Our target is a zinc finger CGNR domain-containing protein.

Its sequence is: MHLNPYGEDAVKLAADLANRRPADACELTDRCRAAGLVVEGPATPEDLERTGEVLDAWEKVVDTTDEHERAELVNRMLAAAAAYPRMTNHVGTGWHLHYRDAGQPLGGVLFSLIAVGTALHLAGRGVHRLRRCAVTECTTIFADTSRTGRQRYCSPRCANRDAVRRHRARVA

The starting minibinder is: MRVIEFEESVPISGDPDLSPLRLRIRIEFPGDDDTSYRVRIEVRDGDSVETFEFDNPDGSRPLTDFDVLFLAVAPLAAVLRRRLR

Folding the sequences together gives this model.
């Protein structure tokens, strides 16, 4: 098994959800499960609303360019996430990691994971490793996991699109 | 027994007078599979230390990166509440 504690998976989930907000609680559930999060029961409409609020706050982190302001925003999210309940153990049925025990809805779990994961990703890989694609009309948020930390595009498609435009601009 | 260990400094803010939190995670796998494990998480803020241990000897599923991140929330919460007071 290969574990990566730098928060990459949580930041990628946040970016995925922010880039295309789930239309309903069912879609939220499905996309969290597809990302590898164990979702023991379906999300509620309250989870969808809370997730939207979390992503709104998180996008402010993405869009803040000053390193000190960005770190402060992350610390505010992290402090707020610290108020959520912890894991529980079910006596008599063995120990399981339960994200969504009776008092902790999916929206709260996502808030905690996104806050902690973002803090770890930026601390371990660099404050500038969370940004929007450099293609002017593309607003896609991505986590830069490259060795150099100089990724400018969300995808090879956008990199190619920009290269074609630069070539055409030179010829014109 | 396989052991995975990680340590990271978690920045608090741009305030130069605040030191980063130190997060240390140790994961032990006593068996040959990934379903039984012990996780120890230590969060340090100067002389203040919070620890959290989770033993899963009868596990039904493998440990994931999301599980490890979620386990870190509790000790981070304890340290941050003291620092923010």
């Amino acid at each position: 098994m290969h574990l990566n504690p730098y928060g990459e998976d949580a930041v990628k989930l946040a970016a995925d959800l922010a880039n295309r907000r789930p239309a309903d609680a069912c879609e939220l559930t499905d996309r969290c499960r597809a990302a590898g999060l164990v979702v023991e029961g379906p999300a509620t409409p309250e989870d969808l609303e809370r997730t939207g609020e979390v992503l709104d706050a998180w996008e402010k982190v993405v869009d803040t360019t000053d390193e000190h302001e960005r770190a402060e925003l992350v610390n505010r999210m992290l402090a707020a996430a610290a108020a959520y309940p912890r894991m529980t153990n079910h006596v008599g049925t063995g120990w399981h990691l339960h994200y969504r025990d009776a008092g902790q809805p999916l929206g709260g779990v996502l808030f905690s994971l996104i806050a902690v994961g973002t803090a770890l990703h930026l601390a371990g890989r660099g404050v500038h490793r969370l940004r929007r694609c450099a293609v002017t009309e593309c607003t896609t948020i991505f986590a830069d996991t490259s060795r150099t930390g100089r990724q400018r595009y969300c995808s090879p498609r956008c990199a190619n699109r920009d290269a074609v435009r630069r070539h055409r601009a030179r010829v014109a | 027994m396989r052991v995975i260990e990680f340590e990271e400094s978690v920045p608090i803010s741009g305030d130069p007078d605040l030191s980063p939190l130190r997060l240390r995670i140790r994961i032990e796998f006593p068996g040959d599979d990934d379903t039984s494990y012990r996780v120890r998480i230590e969060v340090r803020d100067g002389d203040s230390v919070e620890t959290f241990e989770f033993d899963n000897p009868d596990g039904s599923r493998p440990l994931t990166d999301f599980d490890v991140l979620f386990l870190a929330v509790a000790p981070l919460a304890a340290v941050l509440r003291r620092r923010l007071r």

Every structure and every shift in binding here is a computer prediction, and none has been measured.

We begin with alanine in place of the binder's Gly14 and glutamate in place of Asp34, and the predicted effect on binding is neutral. Both sit in loops. Position 14 trades a backbone hydrogen bond to the target's His68 for packing against it, while position 34 still leans on the target's Met1. The starting sequence remains our working design.

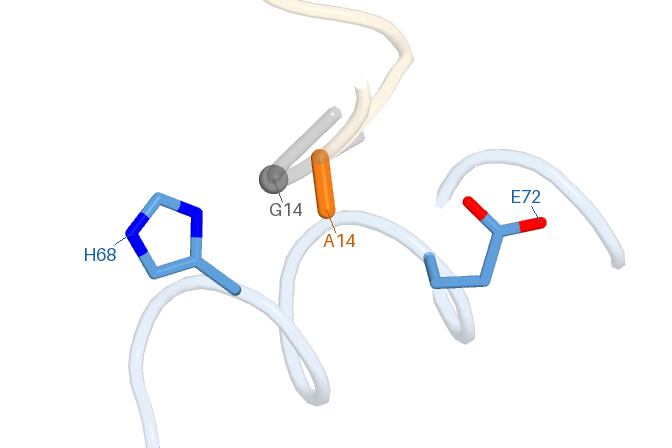
Alanine (orange) in place of Gly14 (gray), with target residues His68 and Glu72 in blue. Throughout, dashed lines are the polar contacts of just the one model drawn; the text counts only contacts that most of the models share.

Next come glutamine in place of Leu71 and phenylalanine in place of Ala77, and predicted affinity seems the same as the working design's. Both are on the binder's helix. The ring reaches beyond the target's Ala82 to Ala81, Arg86, Ser112 and Val116, but glutamine gives up leucine's packing against target Met87 and Leu97. Gain and loss may cancel, and neither change stays.

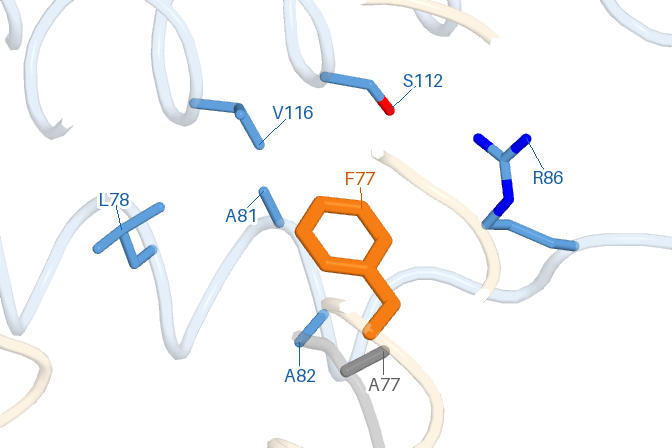
Phenylalanine in place of Ala77, with target Ala81, Ala82, Arg86, Ser112 and Val116.

In round three, alanine in place of Val73 is predicted to favor binding. This helix position rests against the target's Ser112 either way. Nearby, binder Leu69 gains target Val116 and binder Leu80 gains target Ala79, though binder Ala77 leaves target Ala82. Perhaps the smaller side chain lets the helix settle more snugly. This becomes the working design.

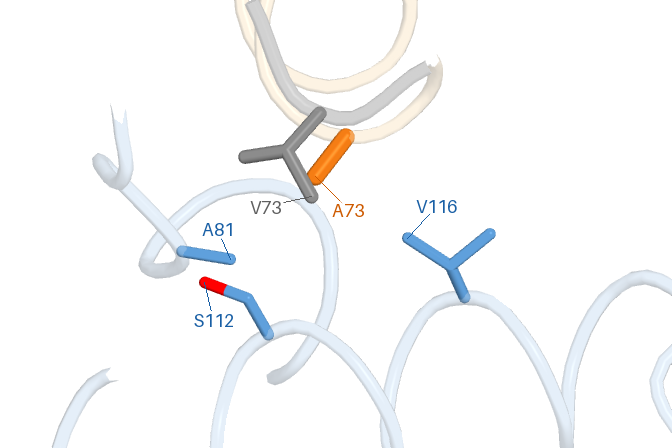
Alanine in place of Val73, with target Ala81, Ser112 and Val116.

A binder bearing histidine in place of Asn56 and asparagine in place of Leu69 is expected to stick far worse than the working design. Asn56, on a strand, only grazes the target's Trp95, whereas Leu69 lies against its Gly7 and Val116. The variant cannot be placed reliably on the target, so we have no new contacts to explain the drop or single out either change. We keep neither.

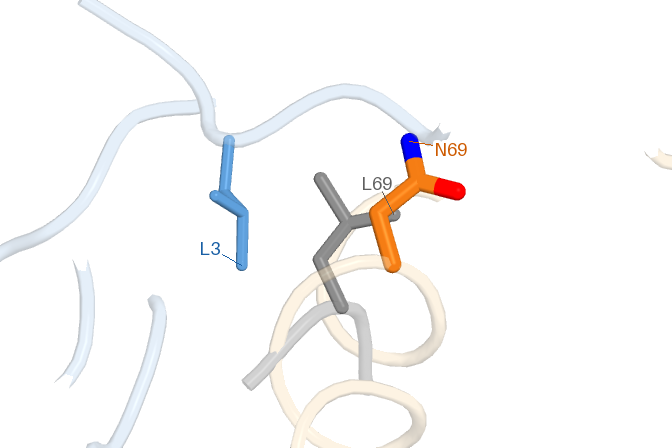
Asparagine in place of Leu69, with the old binder overlaid on the new pose and target Leu3 drawn.

With arginine in place of Glu8, tyrosine in place of Phe70 and glutamine in place of Ala74, the binder is predicted to grip better. Position 8, on the first strand, moves from the target's Ala123 to its Tyr6 and Gly124, and hydrogen bonds to the backbone of its Leu120. On the helix, Tyr70 keeps the ring's contacts with target Tyr99, Val109, Ser112 and Leu113 and adds a hydrogen bond to target Gln104. Tyrosine plausibly suits a greasy patch with a polar rim. Position 74 leaves the target's Tyr84 and just brushes its Ala82. We cannot divide the credit, and all three go forward.

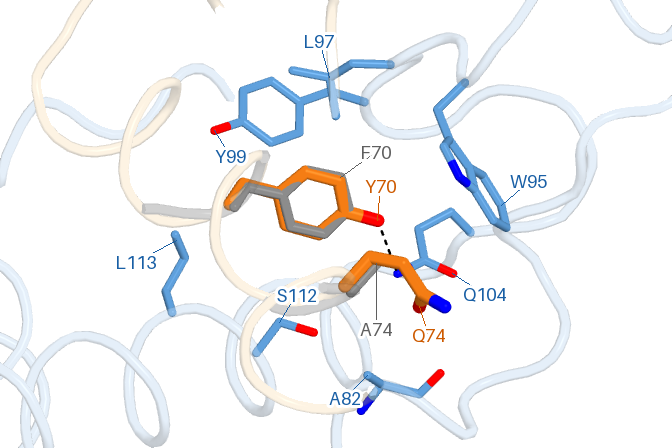
Tyrosine in place of Phe70 and glutamine in place of Ala74, with target Ala82, Tyr99, Gln104, Ser112 and Leu113.

Round six puts glutamate in place of Ile4 and glycine in place of Ala77, and predicted binding moves upward. Strand position 4 hardly meets the target's Leu3 before or after, and position 77 gives up packing against target Ala79. Those contacts don't explain the gain, though a new backbone hydrogen bond from binder Glu7 to target Tyr6 may help. Both changes join the working design.

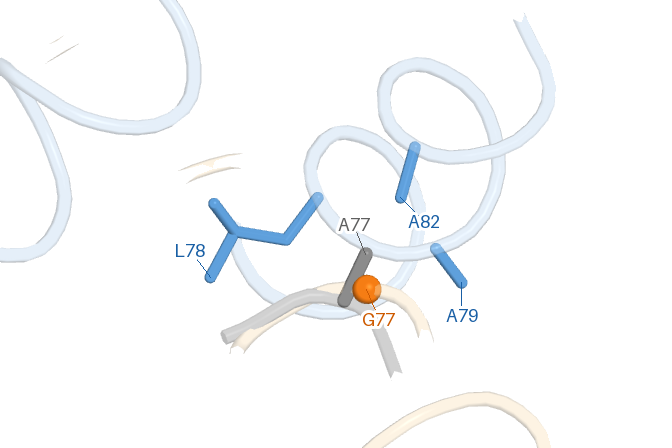
Glycine in place of Ala77, with target Leu78, Ala79 and Ala82.

Now take glutamate in place of Phe6, leucine in place of Gly14 and alanine in place of Phe29. The computed effect is a large reduction in binding. Phe6, on the first strand, covers the target's Leu3, Pro5 and Tyr6, while glutamate keeps only Pro5. Leu14 exchanges the bond to target His68 for packing against target Ala71, Ala123 and Val127, and strand position 29 loses a faint contact. Putting charge on a nonpolar patch is one possible cause. All three are set aside.

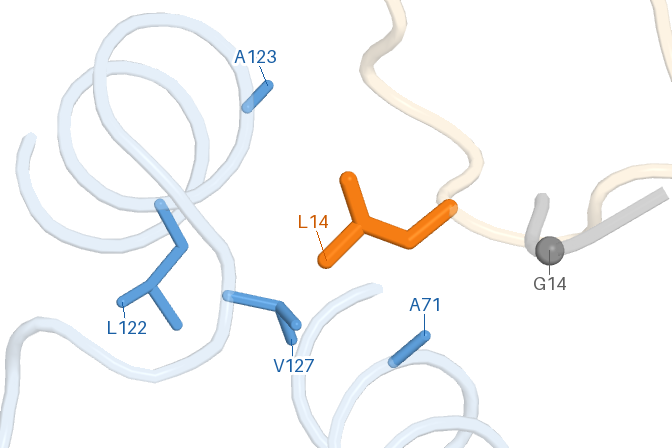
Leucine in place of Gly14, with the old binder overlaid on the new pose and target Ala71, Leu122, Ala123 and Val127 drawn.

With valine in place of Phe66 alone, modelled affinity appears far lower. From the helix, the ring fills a pocket lined by the target's Asp9, Ala10, Leu13, Gly36, Leu37 and Leu113. Valine reaches only the last two. It is still hydrophobic, so size and shape probably matter here. Phe66 stays.

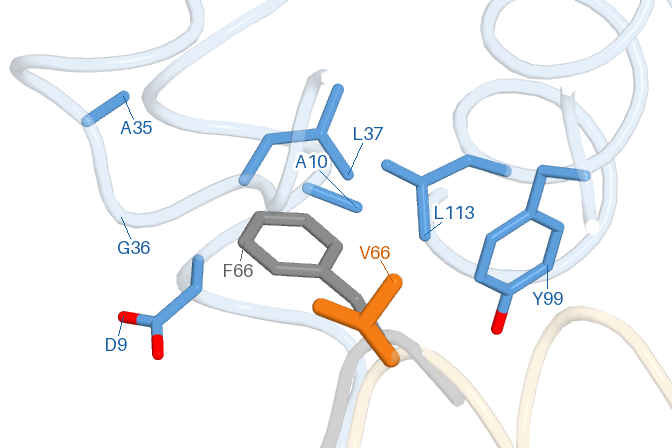
Valine in place of Phe66, with target Asp9, Ala10, Gly36, Leu37 and Leu113.

In round nine, valine in place of Leu71 is predicted to disfavor binding. Valine actually sits more firmly against the target's Leu97, so the local contact doesn't explain it. However, binder Phe66 loses target Leu13, and valine, branched close to the backbone, generally suits helices less well. Either might contribute, and we retain leucine.

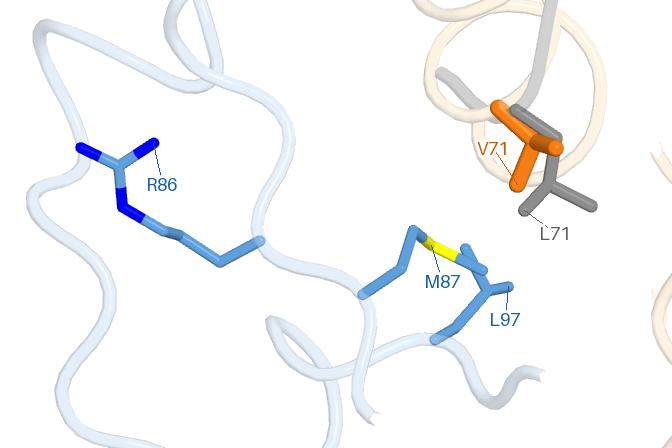
Valine in place of Leu71, with target Arg86, Met87 and Leu97.

The binder bearing threonine in place of Phe54 is expected to stick about as well as the working design. This strand position loses its hold on the target's Leu97, while small contacts come and go elsewhere. So this ring looks dispensable, although the change is not adopted.

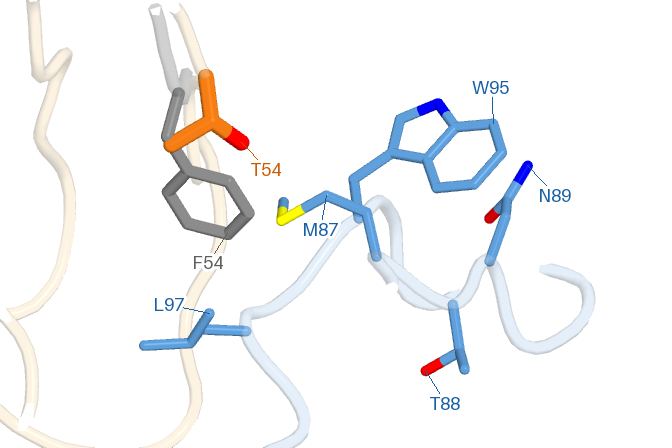
Threonine in place of Phe54, with target Met87, Trp95 and Leu97.

With serine in place of Phe6, the predicted grip is far worse. Serine only skims the target's Pro5 and abandons its Leu3 and Tyr6. The neighbors suffer too: binder Glu7 loses its backbone bond, and binder Arg8 leaves target Ala123 and Gly124. This single change suggests that the ring anchors that stretch of strand, and the working design keeps it.

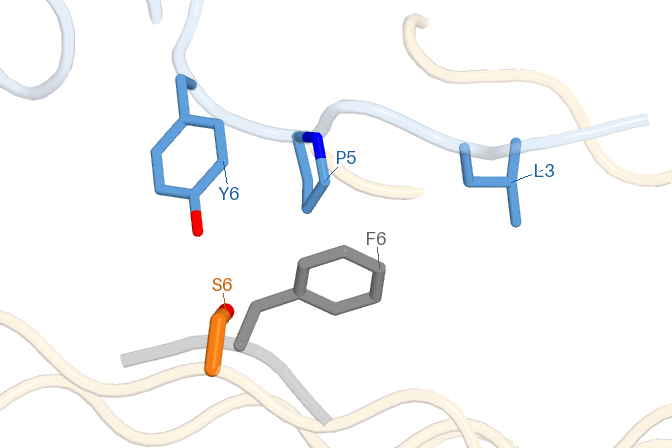
Serine in place of Phe6, with target Leu3, Pro5 and Tyr6.

Round twelve combines tyrosine in place of Asp55, valine in place of Phe66 and lysine in place of Arg81. Predicted binding goes sharply downward. Beforehand, strand residue Asp55 has no lasting contact, and helix residue Arg81 rests on the target's Ala79. Afterward, there is no trustworthy arrangement to inspect. Valine at 66 is the likely culprit, given its effect alone. Nothing carries forward.

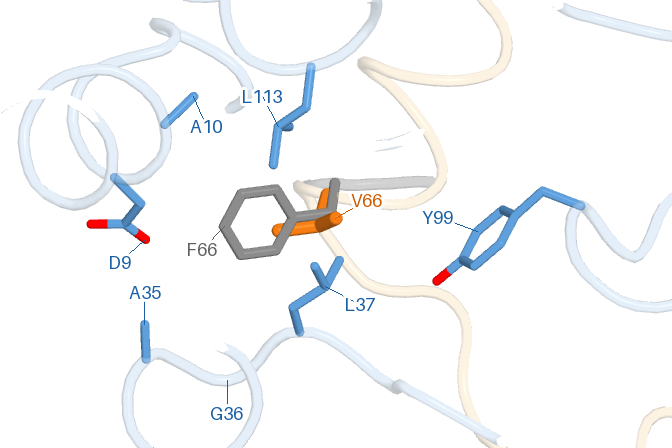
Valine in place of Phe66, with target Ala10, Ala35, Leu37, Tyr99 and Leu113.

Next we have glutamate in place of Arg22, asparagine in place of Leu69 and leucine in place of Ala72, and the computed effect is neutral. Strand position 22 stays clear of the target. Asn69 leaves the target's Gly7, keeps its Val116 and hydrogen bonds to the backbone of its Pro5. On the helix, Leu72 firms up alanine's slight contact with that same valine, possibly compensating. So asparagine at 69 can be tolerated in different company from round four. The working design is unchanged.

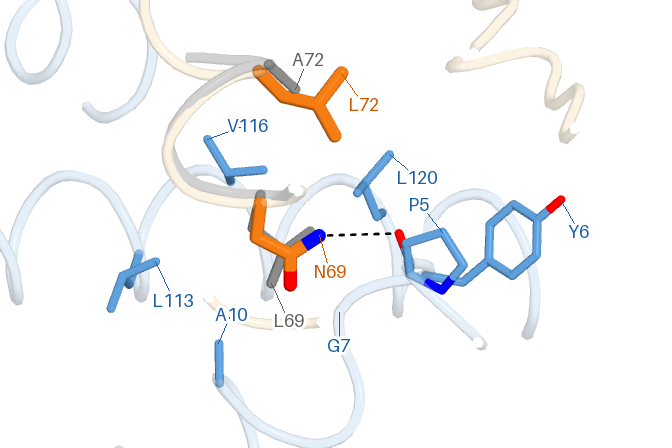
Asparagine in place of Leu69 and leucine in place of Ala72, with target Pro5, Gly7 and Val116.

Given leucine in place of Val10 and asparagine in place of Asp65, predicted affinity seems about the same. Leu10, on the first strand, makes fuller contact with the target's Leu120. On the helix, Asp65 sits near the like charge of target Asp9. Asparagine hydrogen bonds to it instead, keeping the bond to the backbone of target Asn4 but losing target Leu3. The tidier chemistry brings no clear gain, and neither change is kept.

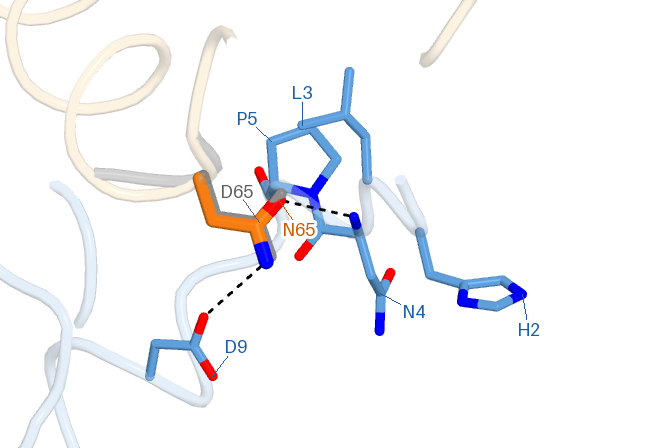
Asparagine in place of Asp65, with target Leu3, Asn4, Pro5 and Asp9.

Together, tyrosine in place of Asp55 and tryptophan in place of Arg61 are predicted to disfavor binding. Position 55 still finds no regular partner. Loop position 61 switches from the target's Val38 to its His96, Leu97 and Arg100, while binder Tyr70 loses its bond to target Gln104. The bulky ring may disturb the fit, though we cannot separate the changes. Both are dropped.

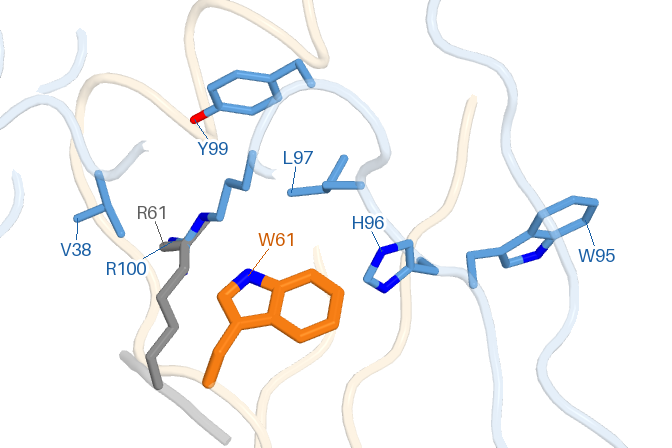
Tryptophan in place of Arg61, with target Val38, His96, Leu97 and Arg100.

With tyrosine in place of Phe6 and leucine in place of Arg81, the modelled grip is far worse. The new tyrosine hydrogen bonds to the backbone of target Leu3 but loses target Tyr6, and binder Glu7 again loses its backbone bond. Leu81 only grazes target Ala79. The hydroxyl may shift the strand, but leucine could share the blame, and neither stays.

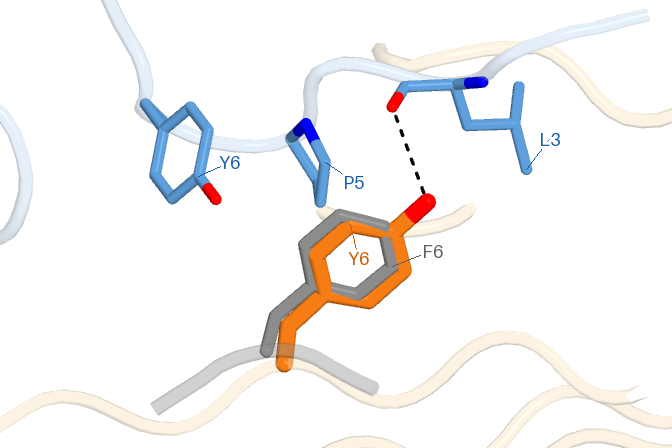
Tyrosine in place of Phe6, with target Leu3, Pro5 and Tyr6.

The best design overall is therefore the one from round six, carrying Glu4, Arg8, Tyr70, Ala73, Gln74 and Gly77. It is predicted to bind far better than the start, with a confidently modelled interface.

Its sequence is: MRVEEFERSVPISGDPDLSPLRLRIRIEFPGDDDTSYRVRIEVRDGDSVETFEFDNPDGSRPLTDFDVLYLAAQPLGAVLRRRLR

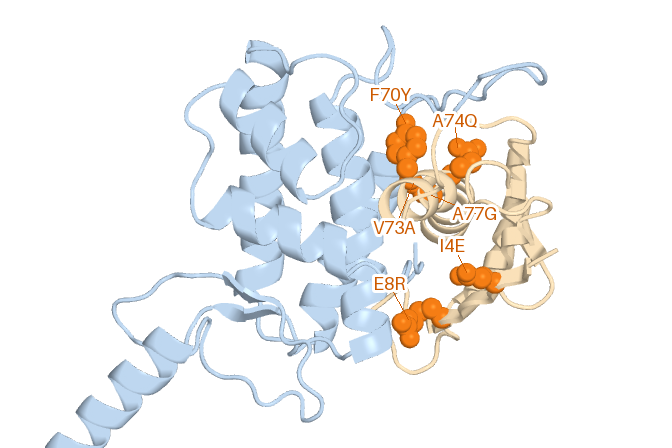
The final complex, with the target pale blue, the binder pale orange and side chains that differ from the start as orange spheres.

So what does this target want? The predictions favor two phenylalanine anchors on the binder: Phe66 in the pocket around target Leu13, Leu37 and Leu113, and Phe6 across target Leu3, Pro5 and Tyr6. On the binder's helix, they prefer alanine to valine at 73 and leucine to valine at 71. Tyrosine at 70, arginine at 8 and glycine at 77 are favored only as parts of combinations. Polar contacts complete the modelled interface, with binder Asp65 bonding to target Asn4, binder Asp67 to target Tyr99, and the backbone of binder Glu7 to target Tyr6. There is latitude at binder position 54 and, alongside other changes, at 65 and 69. Above all, the predictions argue against shrinking either anchor, and for caution with polar groups at 6 or a bulky ring at 61.